# Fitting a nanobody to a bacterial DUF5659 protein

A protein surface that mixes oily side chains with charged ones poses a chemical problem. Covering the oily groups releases water, but covering a charge is costly unless the binder supplies a polar partner. The target here, a bacterial DUF5659 domain-containing protein, presents such a mixture across helices, strands and loops.

Target sequence, possibly one domain of the protein: MKNLPDQPETFSTADLGIAVFLITLGHELVRTNVIDQRRLVFHFRRKDNTDSLISKYLTGDAKAPAKKLFENYRSLRALAFAGTNNLK

Starting nanobody, with binding loops CDR1, CDR2 and CDR3: QVQLQESGGGLVQAGGSLRLSCAASGNPFSYYILGWYRQAPGKEREFVAAIMYSGSTYYADSVKGRFTISRDNAKNTVYLQMNSLKPEDTAVYYCASILFDYWGQGTQVTVSS

In silico complex, binder last:
Amino acid sequence: MKNLPDQPETFSTADLGIAVFLITLGHELVRTNVIDQRRLVFHFRRKDNTDSLISKYLTGDAKAPAKKLFENYRSLRALAFAGTNNLK
Amino acid sequence: QVQLQESGGGLVQAGGSLRLSCAASGNPFSYYILGWYRQAPGKEREFVAAIMYSGSTYYADSVKGRFTISRDNAKNTVYLQMNSLKPEDTAVYYCASILFDYWGQGTQVTVSS
């Protein structure tokens, strides 16, 4: 039996599409930070279904409410631009 | 910074096999999901396969049963074993750190009839 690594408490991504998808499906965004001096990382509270949802996203089988998806895209894109333009 | 370096591409006859490797270096949190995408001329980049740190694997329908993704977490290396290759598998293959949108430079795979 293979030993699996412990799951981290947060699920973190710099991919805006994945972040928008997770927020739309009810994940809690707990914080953000900048990496590589230009990209925002989104940190979500991990849920039991996080890995399953990411799998569906990667294989093209994911579904989400369309209006909420667009609303969350606009919000997170604005947050990413603001965060990466902050020199602090 | 994360760096991804692919190797193993080349020219192979239809029906043949090829094994791609991708060595990852840098921040270890960026390796939770590693995968392969490919892009043929004039087409959009498409998902091929992904593997989670846990070992769970996922494949595009077009490669299921022919391609196998694996990883060596101690070496931070992901592999793509490609069997029963077809001319339509011809593309530049990119290794990716999927959650962090880091990409390799790509390796060319050409399958001749």

Residues are numbered sequentially along each chain, not by an antibody scheme. Every structure and every effect on binding described here is computed, not measured. A script chooses the edits, and each trial modifies the working design, the best so far.

## Trial 1: Y53L

The starting nanobody has no reliable placement on the target, so its Tyr53, in CDR2, has no known partners. Leucine there is expected to reduce affinity. The placement stays uncertain, leaving no contacts to explain why.

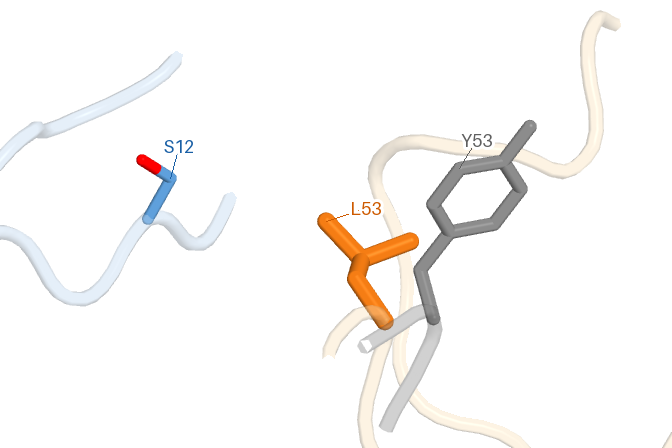
Y53L near target Ser12, with the old binder overlaid on the new pose; close-ups show old side chains in gray, new ones in orange and target residues in blue. Only one of the repeated predictions is pictured each time, with dashes for its possible hydrogen bonds; the discussion ignores those that don't recur across predictions.

## Trial 2: F100D

The binder's Phe100, in CDR3 and also without assigned contacts, becomes aspartate. Predicted affinity falls. No dependable pose emerges, though a charge would be a poor substitute if the ring normally gets buried.

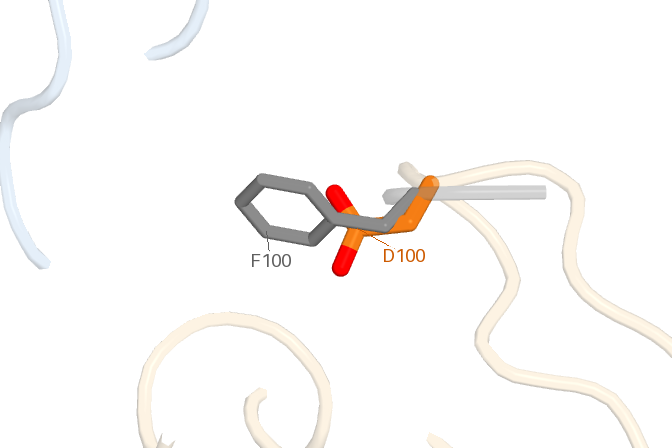
F100D, with the old binder overlaid on the new pose and no target residue close enough to draw.

## Trial 3: M52H

Histidine puts a polar ring in place of the binder's flexible Met52, in CDR2, whose partners are unknown. This is expected to reduce affinity. The complex remains too uncertain to supply a reason.

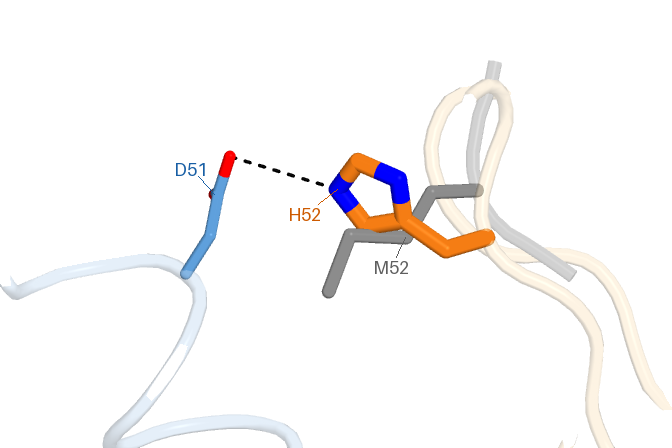
M52H beside target Asp51.

## Trial 4: Y59F

This edit removes the hydroxyl from the binder's Tyr59, in CDR2, again with no established contacts. Expected affinity is essentially unchanged, and the starting sequence is kept. The hydroxyl seems to matter little in this still unplaced design.

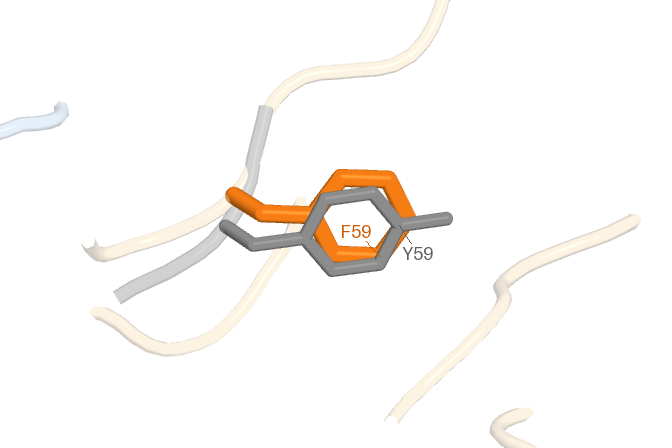
Y59F, with no target residue near enough to show.

## Trial 5: Y32N

In CDR1, the binder's Tyr32, with no defined partner, shrinks to asparagine. The prediction is weaker affinity. Without a trustworthy pose, the cause is open.

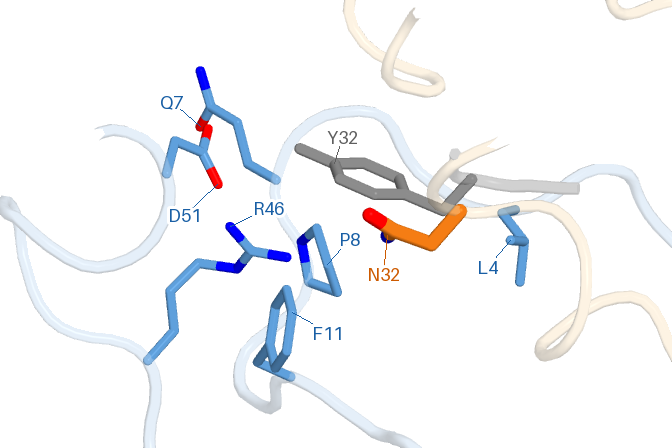
Y32N among target Leu4, Pro8, Phe11, Arg46 and Asp51.

## Trial 6: F100L

Leucine keeps the binder's Phe100 position hydrophobic, in a design that still lacks assigned contacts. The swap is expected to reduce affinity and leaves the pose unresolved. Since aspartate also loses, the ring's size or flatness may matter.

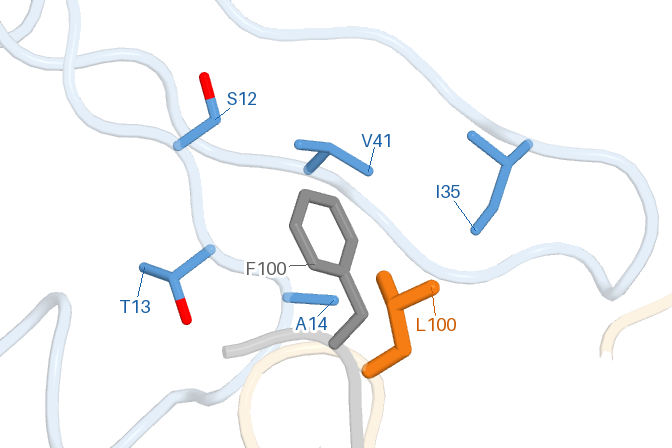
F100L near target Ser12, Thr13, Ala14, Ile35 and Val41.

## Trial 7: I33W

The binder's Ile33, in CDR1 and without known partners, grows into tryptophan. This edit is expected to enhance affinity, and it enters the working design.

A credible pose now appears, with Trp33 resting against the target's helical Asp51, Ile54, Ser55 and Leu58. The broad indole ring probably spans a patch that isoleucine is too small to cover.

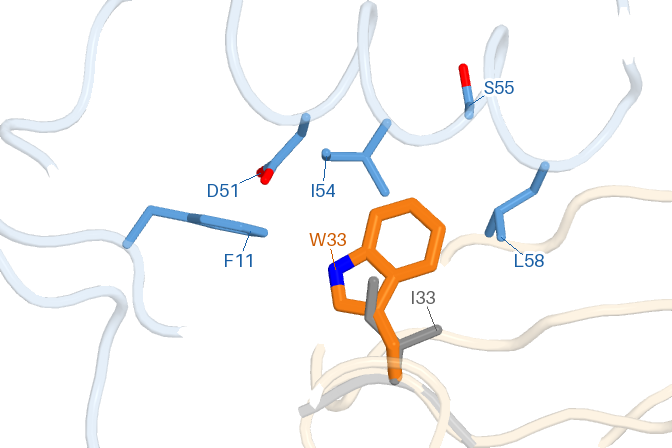
I33W with target Phe11, Asp51, Ile54, Ser55 and Leu58.

## Trial 8: Y32A

The binder's Tyr32, which now hydrogen-bonds to the backbone of target Pro5, is cut back to alanine. Predicted affinity holds about level, and tyrosine stays.

Ala32 makes no lasting contact, and the binder's Gln1 loses a backbone hydrogen bond to target Asp36. These bonds appear dispensable here. The earlier loss with asparagine came in a different background, without Trp33.

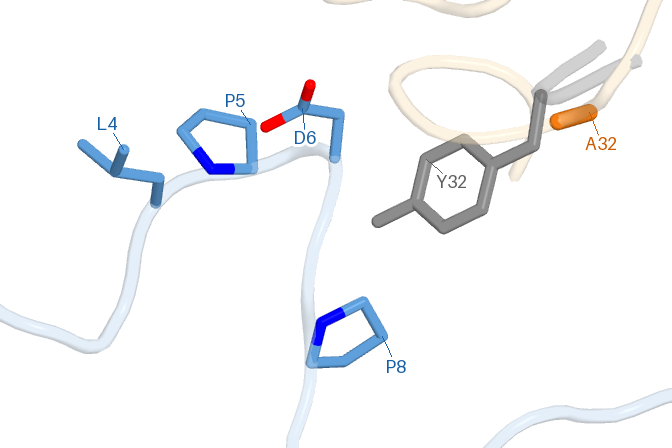
Y32A beside target Leu4, Pro5, Asp6 and Pro8.

## Trial 9: W33Y

Tyrosine replaces the binder's Trp33, which lies against target Asp51, Ile54, Ser55 and Leu58. Affinity is expected to drop. The pose becomes uncertain again, as with isoleucine, suggesting that this patch needs the larger surface of tryptophan.

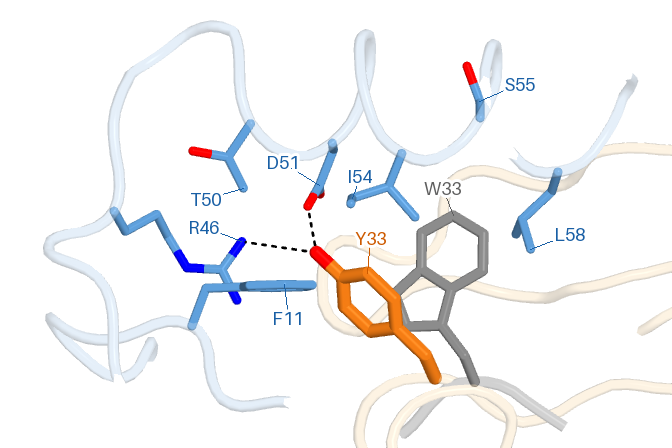
W33Y near target Phe11, Asp51, Ile54, Ser55 and Leu58.

## Trial 10: A50K and Y102F

The binder's Ala50, in CDR2, grazes target Leu58 and becomes lysine. Its Tyr102, in CDR3, hydrogen-bonds to target Asp36 and Arg39, also leans on that arginine, and becomes phenylalanine.

Together they are expected to reduce affinity sharply, and no reliable pose survives. A long, charged side chain beside leucine could be responsible, as could the missing hydroxyl; this trial cannot separate them.

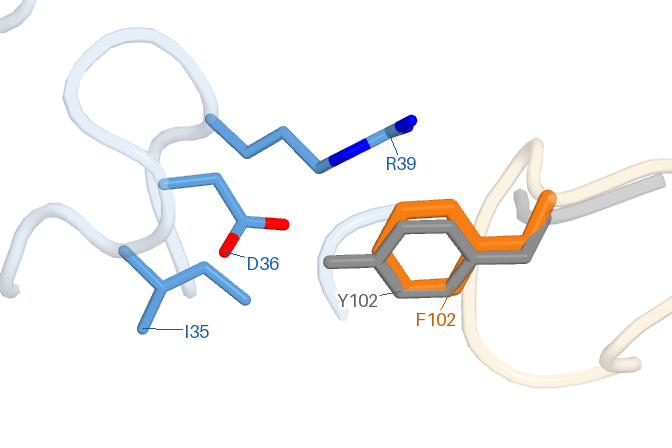
Y102F near target Ile35, Asp36 and Arg39, with the variant overlaid on the earlier pose.

## Trial 11: Y59F and L99I

The binder's Tyr59, which brushes target Thr59, becomes phenylalanine, while Leu99 in CDR3 becomes isoleucine. That leucine sits against target Phe11 and Thr13, and its backbone hydrogen-bonds to Thr13, Ala14 and Asp15.

The pair lowers predicted affinity and leaves the placement in doubt. Isoleucine branches next to the backbone and might disturb those bonds. Y59F was neutral earlier, but in another background, so the blame remains unsettled.

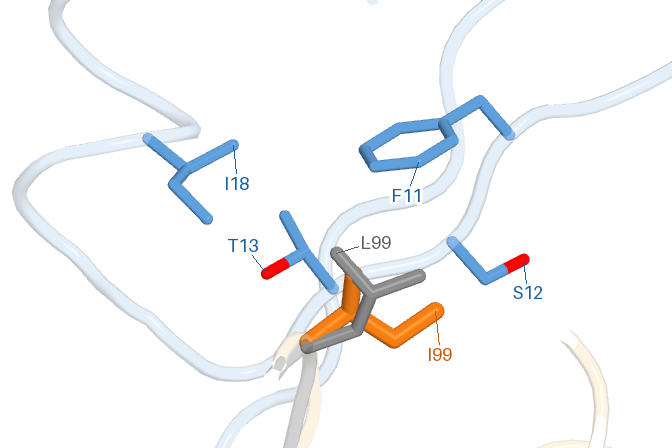
L99I among target Phe11, Ser12, Thr13 and Ile18.

## Trial 12: Y53I

The binder's Tyr53 contacts target Asn3 and Leu4 and hydrogen-bonds to the Leu4 backbone. With isoleucine instead, affinity is expected to stay much the same, so tyrosine is retained.

Ile53 only skims Leu4, and the bond from binder Gln1 to target Asp36 disappears. Tyrosine's contacts seem to add little in this design, which leaves leucine's earlier loss unexplained.

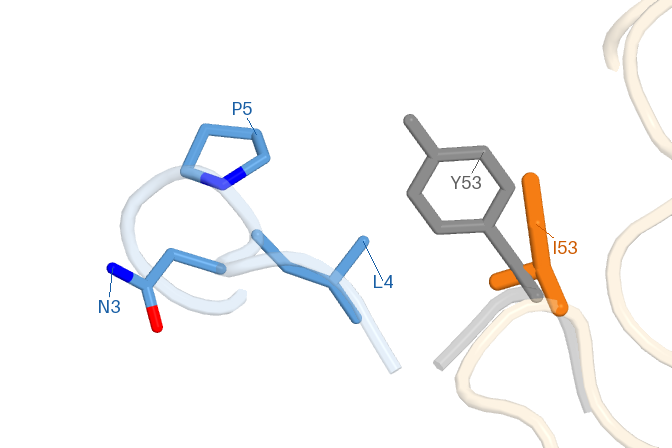
Y53I beside target Asn3, Leu4 and Pro5.

## Trial 13: I98Y and D101Y

Two CDR3 residues become tyrosine. The binder's Ile98 packs against target Leu58, while its Asp101 lies near the similarly negative target Asp15 and makes a backbone hydrogen bond to Arg39.

A large reduction in affinity is expected, and the pose is no longer dependable. Any relief of charge repulsion is apparently outweighed, perhaps by crowding from one or both rings.

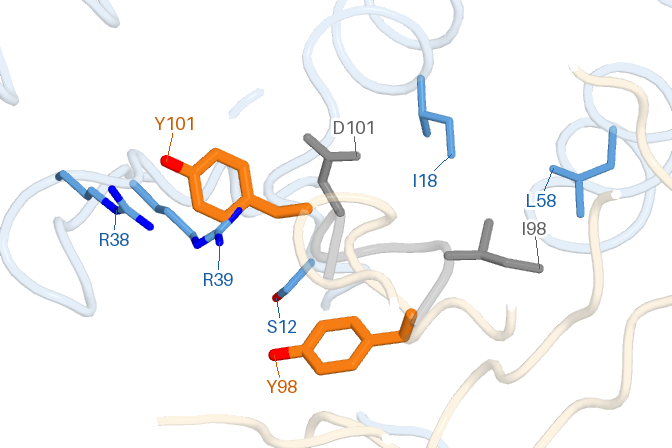
I98Y and D101Y near target Ile18, Arg38, Arg39 and Leu58, with the variant overlaid on the earlier pose.

## Trial 14: I98H

The binder's Ile98, against target Leu58, changes alone to histidine. Predicted affinity falls steeply, again with no secure placement. A polar ring probably fits poorly where a branched hydrocarbon meets leucine. Tyrosine may have had similar trouble here, though it was never tried alone.

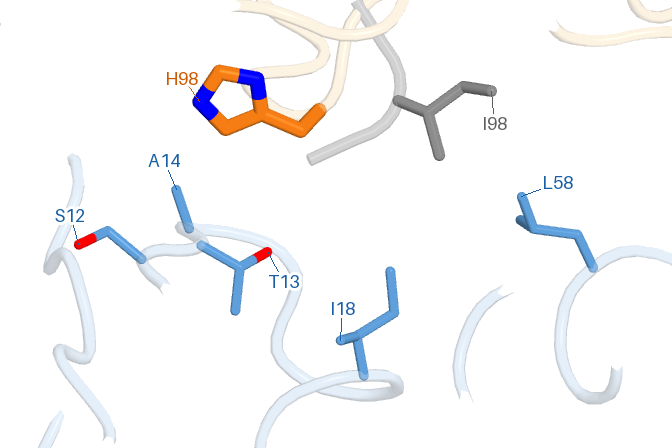
I98H near target Thr13, Ala14, Ile18 and Leu58, with the variant overlaid on the earlier pose.

## Trial 15: L99F

Phenylalanine replaces the binder's Leu99, which touches target Phe11 and Thr13 and bonds through its backbone to Thr13, Ala14 and Asp15. Expected affinity is about unchanged, and leucine remains.

Phe99 preserves those interactions and also reaches target Ile18, Ile54 and Leu58, while binder Asp101 no longer sits close to target Asp15. However, binder Trp33 loses its packing with target Asp51 and Ser55, so gains and losses may cancel.

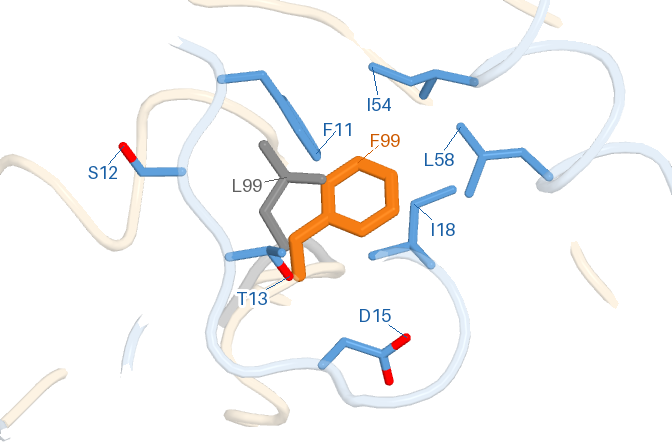
L99F among target Phe11, Thr13, Ile18, Ile54 and Leu58.

## Trial 16: Y102I

The binder's Tyr102, hydrogen-bonded to target Asp36 and Arg39, becomes isoleucine. This is expected to reduce affinity, and the pose turns unreliable. Isoleucine offers neither a hydroxyl for those charged groups nor a flat face for the arginine, which plausibly accounts for the loss.

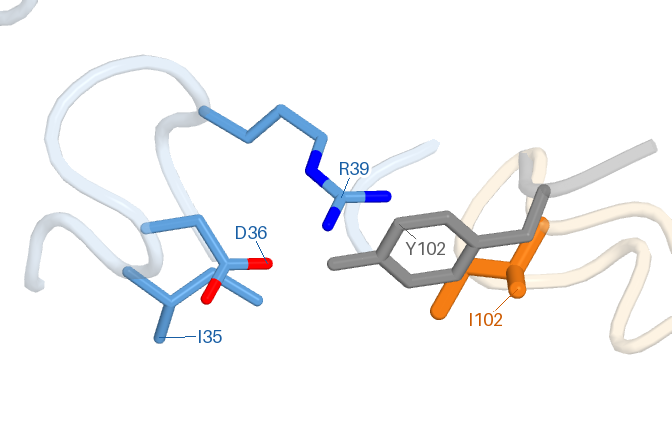
Y102I beside target Ile35, Asp36 and Arg39.

## Trial 17: F29E and Y58S

The binder's Phe29, in CDR1, has no persistent target contact and becomes glutamate. Its Tyr58, in CDR2, rests on target Ser55 and becomes serine. The combination is expected to enhance affinity greatly, and both edits join the working design.

The contacts do not explain the gain. Glu29 just reaches target Leu4, Ser58 lightly touches Ser55, and binder Asp101 loses its backbone bond to target Arg39. Shedding bulky rings may help the loops settle, but neither edit can be credited alone.

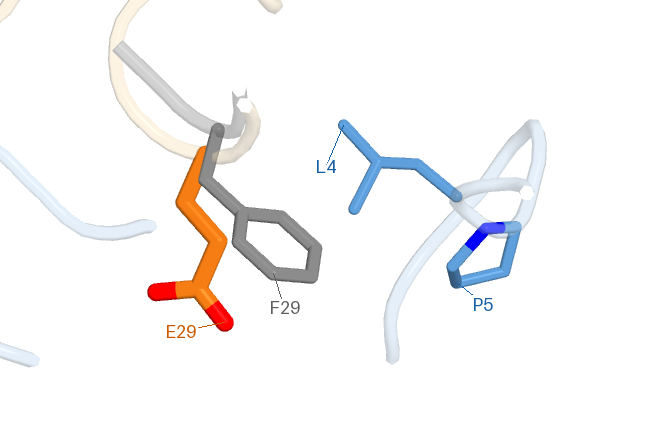
F29E near target Leu4 and Pro5.

## Trial 18: M52S

The binder's Met52, packed against target Asp51, becomes serine. The change is expected to enhance affinity and is carried forward.

Ser52 hydrogen-bonds to Asp51. Binder Tyr32 trades its bond to the target's Pro5 backbone for one to Asp51 and packs against Arg46, while binder Trp33 gains contact with target Phe11. A small hydroxyl likely satisfies the carboxylate while leaving room for neighbors, which bulkier methionine and histidine may not do.

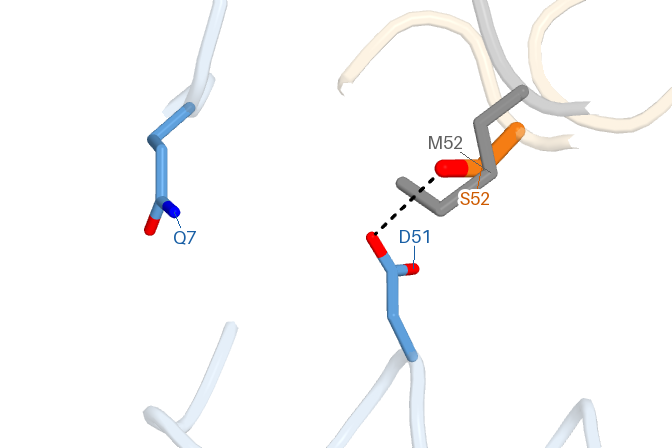
M52S beside target Gln7 and Asp51.

## Trial 19: Y53V and S56N

The binder's Tyr53, which lies along target Leu4, Pro5 and Asp6 and hydrogen-bonds to the Leu4 backbone, becomes valine. Its CDR2 neighbor Ser56, in faint contact with target Asp51, becomes asparagine. Predicted affinity declines, and neither edit is kept.

Val53 touches only Pro5, Asn56 presses on Asp51, and binder Pro28 and Tyr32 lose contact with Leu4. A looser hold on this target loop or crowding at Asp51 could be the cause. Isoleucine's earlier neutrality cautions against blaming valine alone.

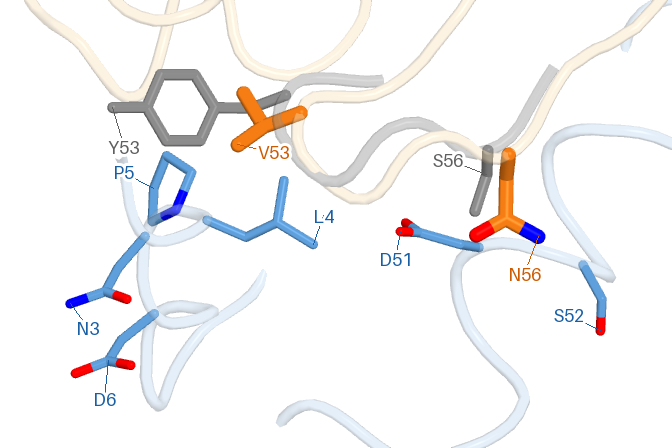
Y53V and S56N near target Leu4, Pro5, Asp6 and Asp51.

## The resulting design

The best design carries F29E, I33W, M52S and Y58S. It has a confidently modelled interface and is expected to bind far more strongly than the starting nanobody.

Its sequence: QVQLQESGGGLVQAGGSLRLSCAASGNPESYYWLGWYRQAPGKEREFVAAISYSGSTSYADSVKGRFTISRDNAKNTVYLQMNSLKPEDTAVYYCASILFDYWGQGTQVTVSS

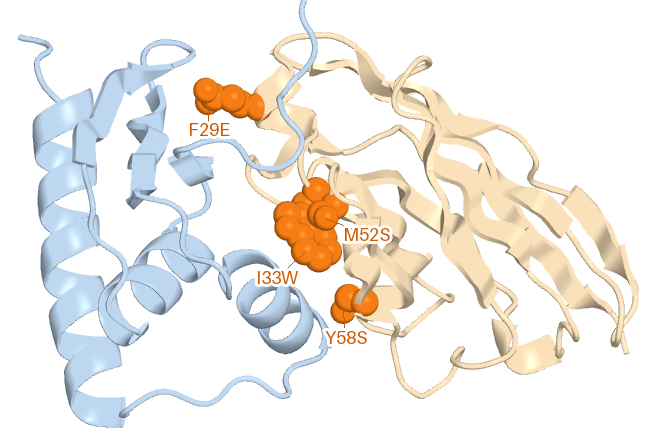
The final complex, with the target in pale blue, the binder in pale orange and side chains that differ from the start as orange spheres.

## What this target wants

The predictions favor hydrophobic cover for the target's helix and nearby strand. Tryptophan at binder position 33 spans target Phe11, Ile54 and Leu58, with binder Ile98 and framework Phe47 also meeting Leu58. Position 99 accepts leucine or phenylalanine, its backbone bonding to target Thr13, Ala14 and Asp15. Binder Phe100 covers target Ala14, Ile35 and Val41.

The target's polar groups are best met by hydrogen-bond partners. In the final model, target Asp51 bonds to binder Tyr32, Trp33, Ser52 and Ser54, while target Asp36 and Arg39 bond to binder Tyr102. Binder Glu29 and Ser58, favored as a pair, bond to target Ser12 and Ser55 respectively. Tyrosines at binder positions 32 and 53 line the target's N-terminal loop, though each proved replaceable in an earlier design.

The predictions argue against isoleucine or tyrosine at binder position 33, histidine at 52 or 98, aspartate or leucine at 100, and isoleucine at 102.